A proline, its side chain closed into a rigid ring, stands among the helices that form the binding site on the TnpV protein from Adlercreutzia. Facing it is a 65-residue minibinder. All structures and binding changes described here come from computational prediction, and none has been observed experimentally.

Target sequence: MIPSLTKGAKMNVEYRKEDEMMMPNLSPAQSQATDLGVFAARRLRFLKEEKPALYTDLLTSGKLDAHLAEIDKSASEMMEALVRRTAKAQGIDESLKREDPVRWAQSMGEIQATADGTVMREVVLT

Starting binder: GIESLISEIKEIFKNIRLLYRWHKKELKKAKSEEERRELTRIYKRLMKRLFKRLKKIQKKLEKAA

On the binder's first helix, Glu11 forms a salt bridge with target Lys48, Asn15 meets target Tyr55 and Thr56, and Leu19 and Trp22 cover target Pro52 and Ala53. On its second, Leu46, Arg49, Leu50 and Arg53 line the target stretch from Ala53 to Thr60. Each mutant alters the binder and is compared with the working design, the best so far.

The mutant p.Leu19Asn/p.Leu46Gln is predicted to be severely damaging, and no reliable pose emerges. Both leucines rested against target Ala53, so polar amides may be poor replacements for that nonpolar cover.

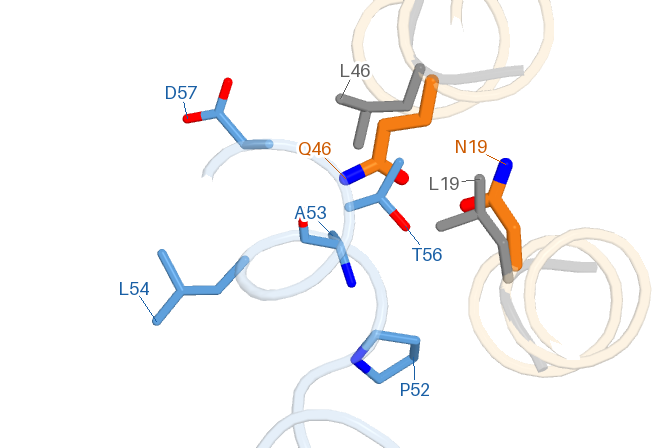
The mutations p.Leu19Asn/p.Leu46Gln near target Pro52, Ala53 and Thr56, with old side chains gray, new ones orange and target residues blue. Here and below, any dashes link polar atoms that lie close in one sampled model; a bond that most other predictions lack is treated as absent in the text.

For p.Asn15His/p.Arg53Lys, the prediction is also heavily damaging, with the binder's placement uncertain. Asn15 hydrogen-bonded to target Thr56, and Arg53 lay against target Leu59. Histidine may be too bulky beside target Tyr55, though the lysine could also be responsible.

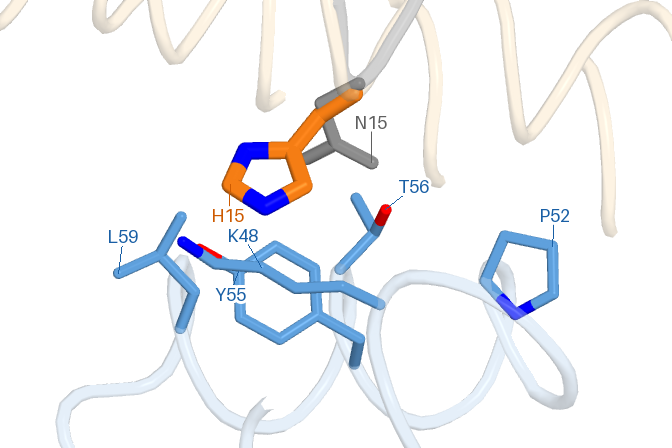
The mutation p.Asn15His with target Tyr55 and Thr56.

Next, p.Ser7Tyr/p.Glu11Asp is predicted to be advantageous and becomes the working design. Tyr7 reaches target Gln30, where serine had no lasting contact. The shorter Asp11 keeps the salt bridge to target Lys48 and adds a hydrogen bond to target Tyr55. The pose shifts, and binder Arg49 gains a hydrogen bond to the backbone of target Asp57.

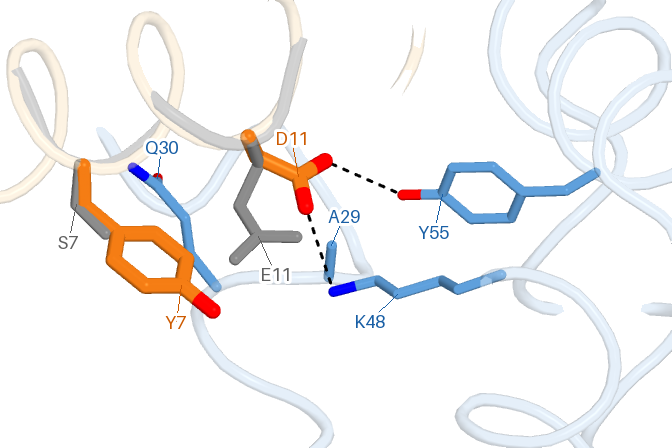
The mutations p.Ser7Tyr/p.Glu11Asp with target Gln30, Lys48 and Tyr55.

With p.Tyr7Glu/p.Leu46Tyr, the predicted effect is very damaging, and no dependable complex forms. The ring against target Gln30 is gone, and a larger side chain may crowd the spot Leu46 filled by target Ala53, Thr56 and Asp57.

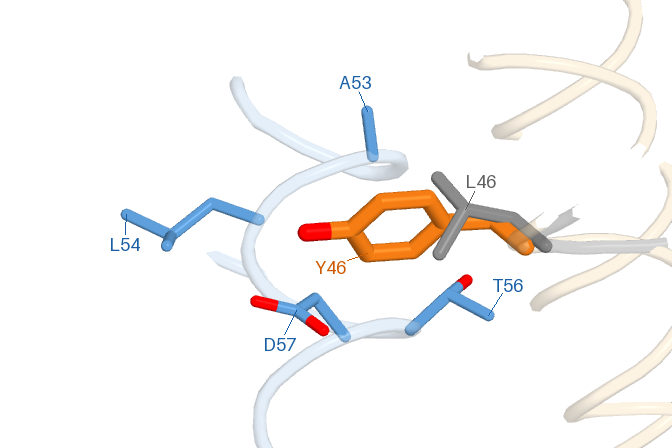
The mutation p.Leu46Tyr beside target Ala53, Thr56 and Asp57.

The pair p.Glu8Arg/p.Asp11Gly is predicted to be strongly damaging, leaving the pose unresolved. Glu8 had no stable partner, but Asp11 held target Lys48 and Tyr55. Glycine removes that carboxylate and tends to loosen a helix.

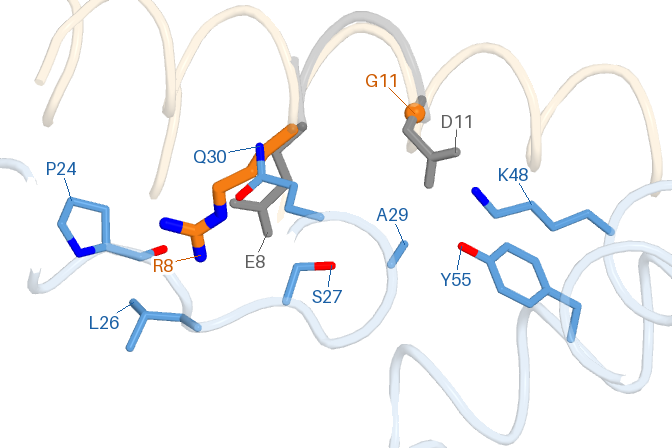
The mutations p.Glu8Arg/p.Asp11Gly near target Leu26, Lys48 and Tyr55.

Combining p.Tyr7His/p.Arg49Thr is predicted to be severely damaging, again without a trustworthy pose. Arg49 paired with target Asp57 and hydrogen-bonded to target Thr60, and threonine lacks its charge and reach. Histidine also offers target Gln30 a smaller ring.

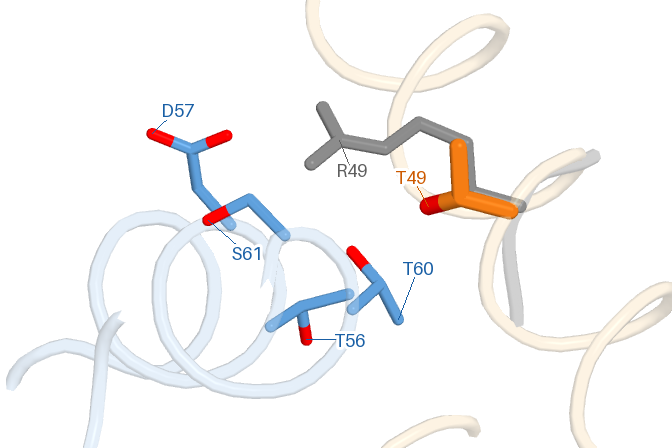
The mutation p.Arg49Thr facing target Asp57 and Thr60.

The mutant p.Leu18Lys/p.Arg53Leu is predicted to be advantageous and is carried forward, in a different pose. Leu18 touched only target Pro52, whereas the longer Lys18 also lies along target Lys48 and Glu49. Leu53 retains the contact with target Leu59, plausibly a better match for that hydrophobic residue than arginine.

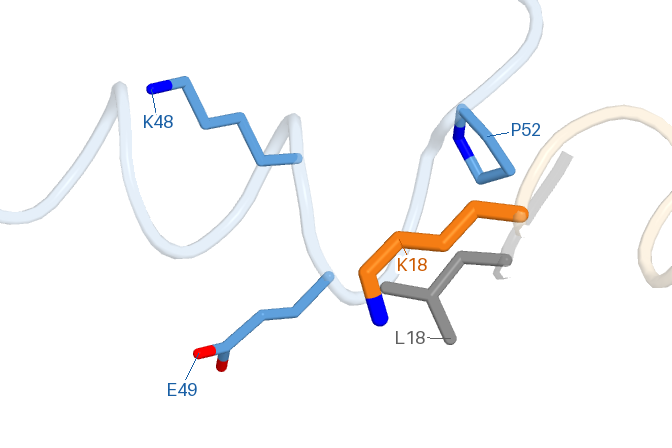
The mutation p.Leu18Lys with target Lys48, Glu49 and Pro52.

Introducing p.Lys18Arg/p.Leu50Tyr is predicted to be damaging. The binder sits differently, and Arg18 loses target Glu49 and Pro52 while bringing its positive charge close to target Lys48. That may outweigh the hydrogen bond Tyr50 adds to the existing packing on target Thr56.

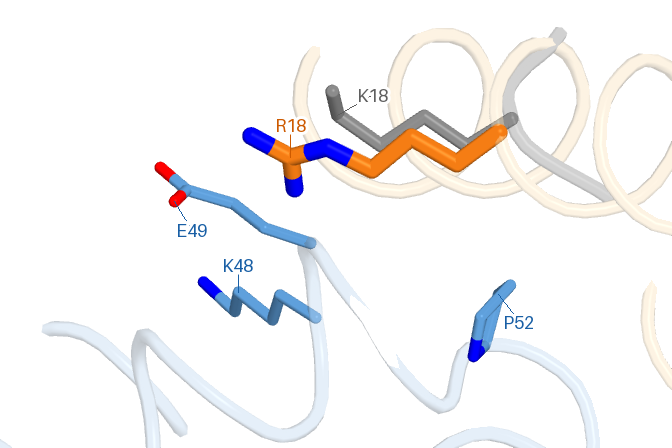
The mutation p.Lys18Arg near target Lys48, Glu49 and Pro52.

For p.Glu8Met/p.Asn15Thr, the predicted change is advantageous, giving a new working design with another pose. Met8 places a flexible nonpolar chain on target Leu26, which glutamate did not engage. Thr15 stays against target Tyr55 but gives up the hydrogen bond to target Thr56, so that bond appears dispensable.

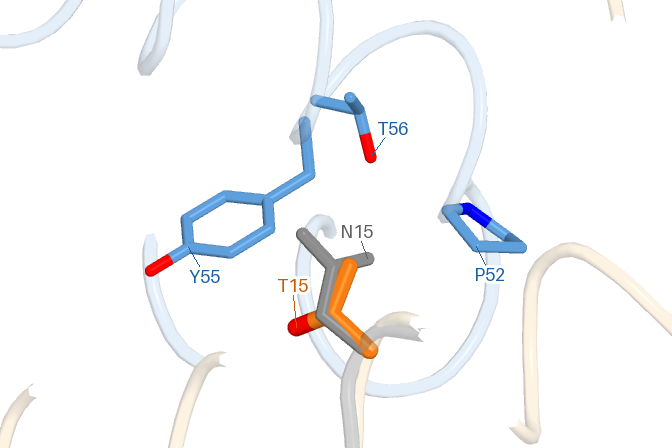
The mutation p.Asn15Thr with target Tyr55 and Thr56.

The pair p.Leu50Asn/p.Lys60Ala is predicted to be damaging. Asn50 only grazes target Thr56, where leucine packed, and Ala60 loses lysine's contact with target Met23. As the pose shifts, binder Lys18 and Arg49 lose hydrogen bonds to the target backbone, and new packing elsewhere apparently does not compensate.

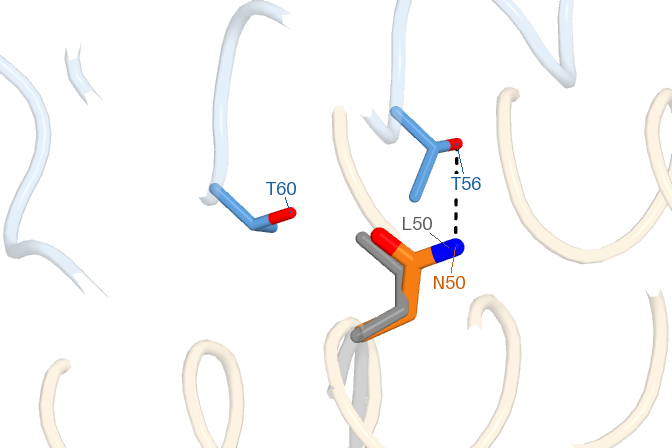
The mutation p.Leu50Asn beside target Thr56 and Thr60.

With p.Leu46Ile/p.Arg49Tyr, the prediction is severely damaging, and no credible placement is found. Tyrosine cannot reproduce the salt bridge to target Asp57, and isoleucine, branching nearer the backbone, may fit differently against target Ala53 and Thr56.

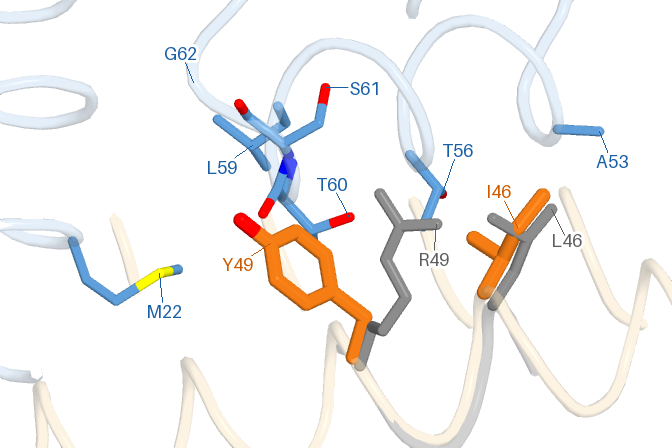
The mutations p.Leu46Ile/p.Arg49Tyr near target Ala53, Thr56 and Thr60.

The mutant p.Trp22Glu/p.Ile57Leu is predicted to be tolerated, with essentially no change, and is not adopted. Glu22 still touches target Pro52 and trades tryptophan's packing on target Ala53 for a backbone hydrogen bond. In the shifted pose, binder Tyr43 covers that alanine, perhaps compensating. Binder position 57 remains marginal, brushing target Leu26 instead of Met23.

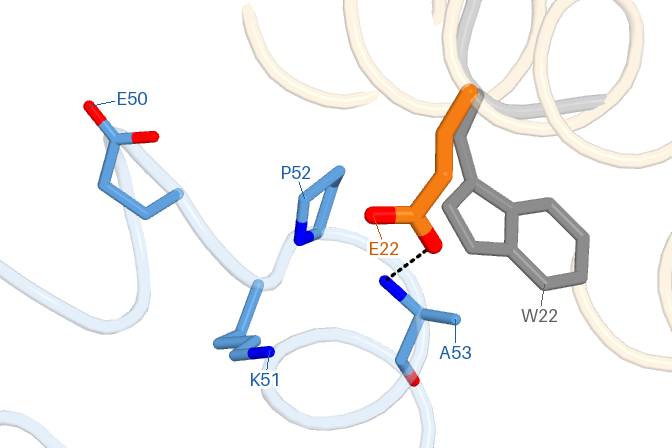
The mutation p.Trp22Glu with target Pro52 and Ala53.

Next, p.Asp11Tyr/p.Leu46Gln is predicted to be heavily damaging and yields no reliable pose. Target Lys48 loses its acidic partner, while the binder's leucine over target Ala53 turns polar. Either could account for the result.

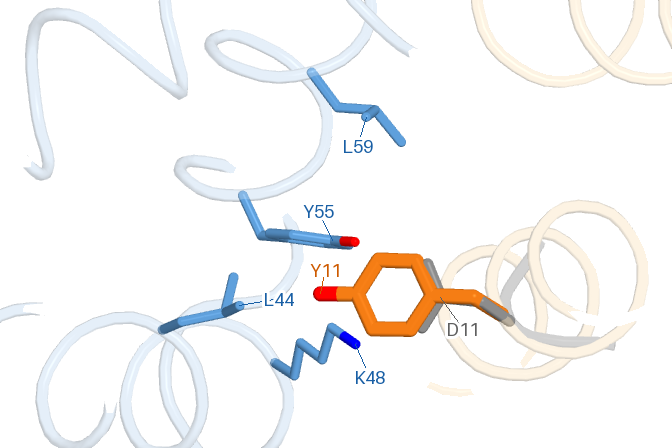
The mutation p.Asp11Tyr near target Lys48 and Tyr55.

Pairing p.Met8Leu/p.Leu46Val is predicted to be damaging. Leu8 keeps target Leu26 and adds Pro24, but the shorter Val46 retains only target Thr56, losing Ala53 and Asp57. The pose shifts and binder Arg49 loses its backbone hydrogen bond, suggesting a less snug second helix.

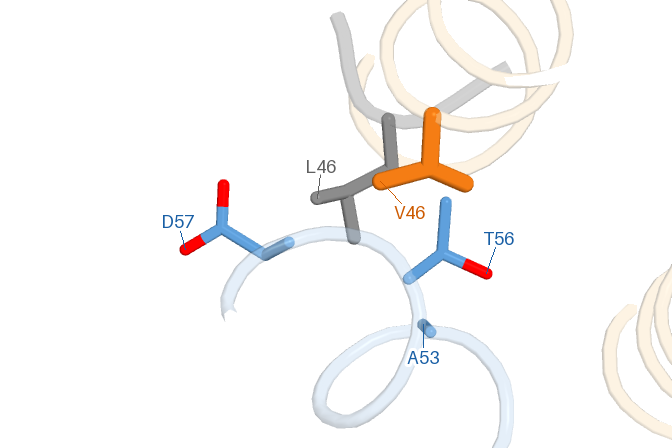
The mutation p.Leu46Val with target Ala53, Thr56 and Asp57.

For p.Asp11Gln/p.Lys63Ser, the predicted effect is damaging, with a shifted pose. Neutral Gln11 scarcely reaches target Lys48 and loses target Tyr55. Binder position 63 has no steady contact either way, so losing the aspartate is the likelier cause.

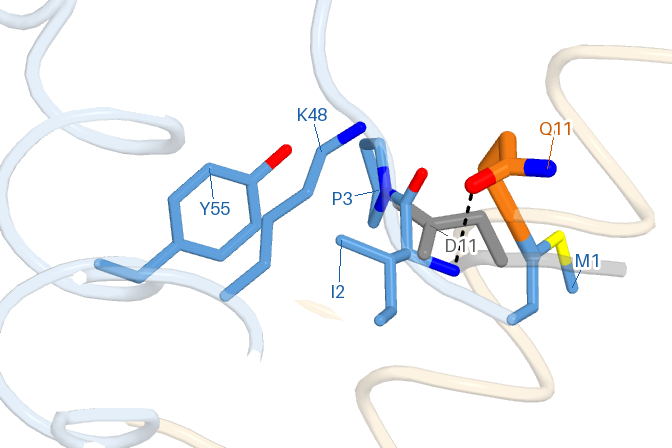
The mutation p.Asp11Gln beside target Lys48 and Tyr55.

The mutant p.Lys18Leu/p.Leu19Asn is predicted to be damaging. Leu18 keeps target Pro52 but cannot make lysine's hydrogen bond to the backbone of target Lys48. As the binder shifts, Asn19 replaces packing on target Ala53 with hydrogen bonds to target Thr56 and the nearby backbone. Such bonds may not repay the cost of taking an amide out of water.

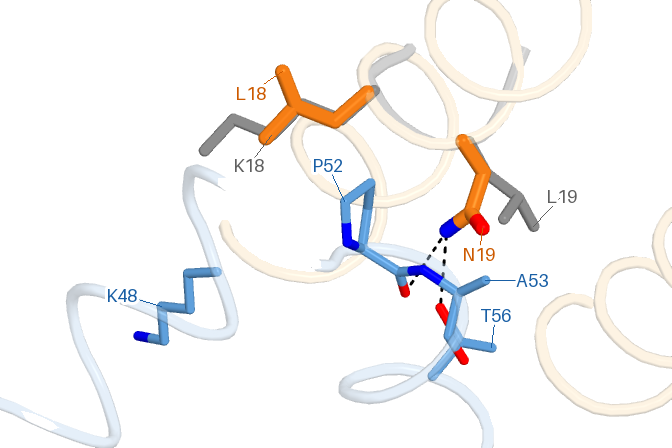
The mutations p.Lys18Leu/p.Leu19Asn with target Lys48, Pro52, Ala53 and Thr56.

With p.Asp11Glu/p.Leu19Trp, the prediction is strongly damaging. Glu11 keeps the salt bridge and hydrogen bond, though it no longer packs against target Tyr55. Trp19 covers target Pro52 and Ala53 and hydrogen-bonds to Thr56. These contacts do not explain so large a loss, although the different pose may reflect the added bulk.

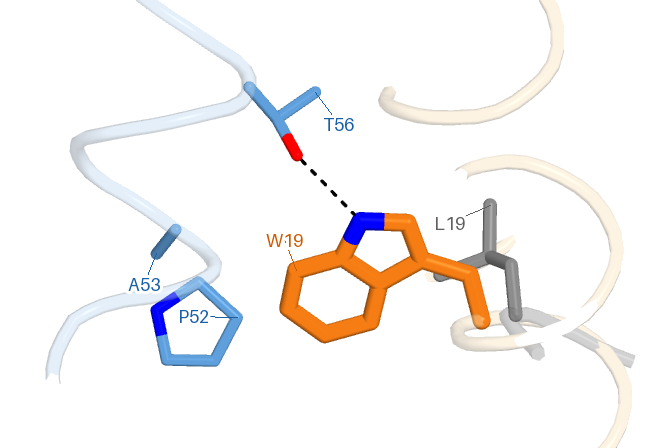
The mutation p.Leu19Trp against target Pro52, Ala53 and Thr56.

Combining p.Lys18His/p.Leu19Val is predicted to be damaging. In a shifted pose, both new residues touch only target Pro52. The hydrogen bond to the backbone of target Lys48 and the packing on target Ala53 disappear, perhaps because both side chains are shorter.

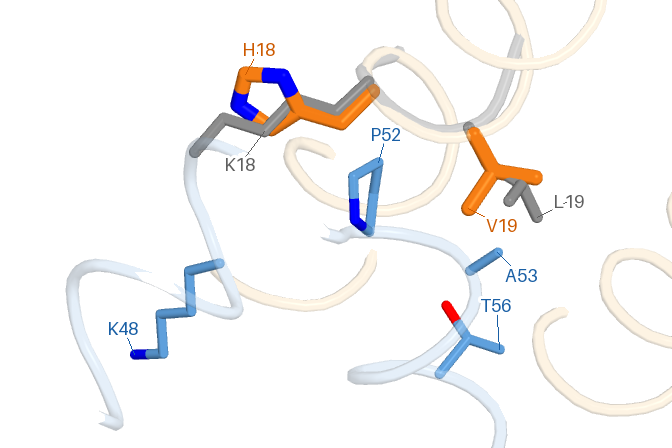
The mutations p.Lys18His/p.Leu19Val near target Lys48, Pro52 and Ala53.

The pair p.Leu19Pro/p.Lys56Met is predicted to be severely damaging, with no settled pose. Proline probably distorts the first helix where it meets target Ala53, and methionine cannot keep the salt bridge from binder Lys56 to target Glu18.

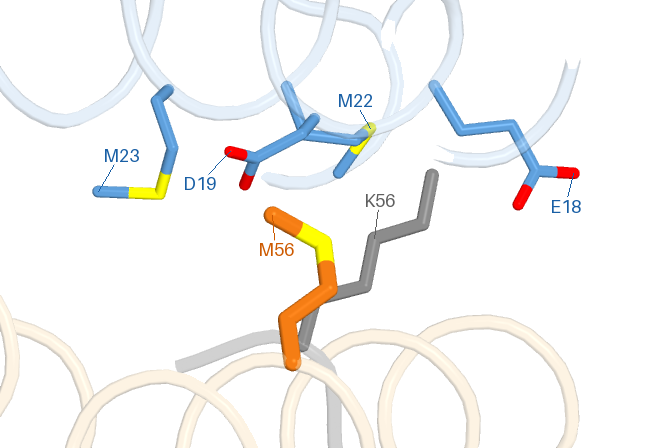
The mutation p.Lys56Met near target Glu18 and Met22.

The best design overall is p.Ser7Tyr/p.Glu8Met/p.Glu11Asp/p.Asn15Thr/p.Leu18Lys/p.Arg53Leu. It is predicted to be highly advantageous relative to the start, and its interface is modelled with confidence.

Final binder: GIESLIYMIKDIFKTIRKLYRWHKKELKKAKSEEERRELTRIYKRLMKRLFKLLKKIQKKLEKAA

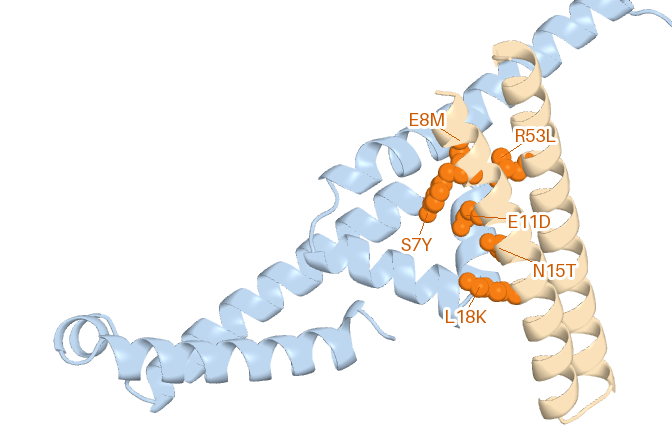
The whole final complex, with the target pale blue, the binder pale orange and side chains that differ from the start as orange spheres.

Because the mutations came in pairs, each position's role is an inference. On the first helix, the predictions favor a short acid, Asp11, for target Lys48 and Tyr55, with compact Thr15 against the same ring. They favor Tyr7 for target Gln30 and Lys48, nonpolar Met8 for target Leu26, and Lys18 reaching past target Pro52 to the Lys48 backbone. Binder position 22 appears more permissive, accepting tryptophan or glutamate.

Along the target stretch from Ala53 to Leu59, the predictions favor leucines at binder positions 19, 46, 50 and 53. Long basic side chains complete the interface: Arg49 for target Asp57 and Thr60, Lys56 for target Glu18, and Lys60 against target Met23. The predictions argue against removing the salt-bridging charges, putting arginine at binder position 18, or placing proline within the first helix. They also disfavor replacing binder Leu19, Leu46 or Leu50 with polar, bulkier or differently branched residues, even when new hydrogen bonds appear.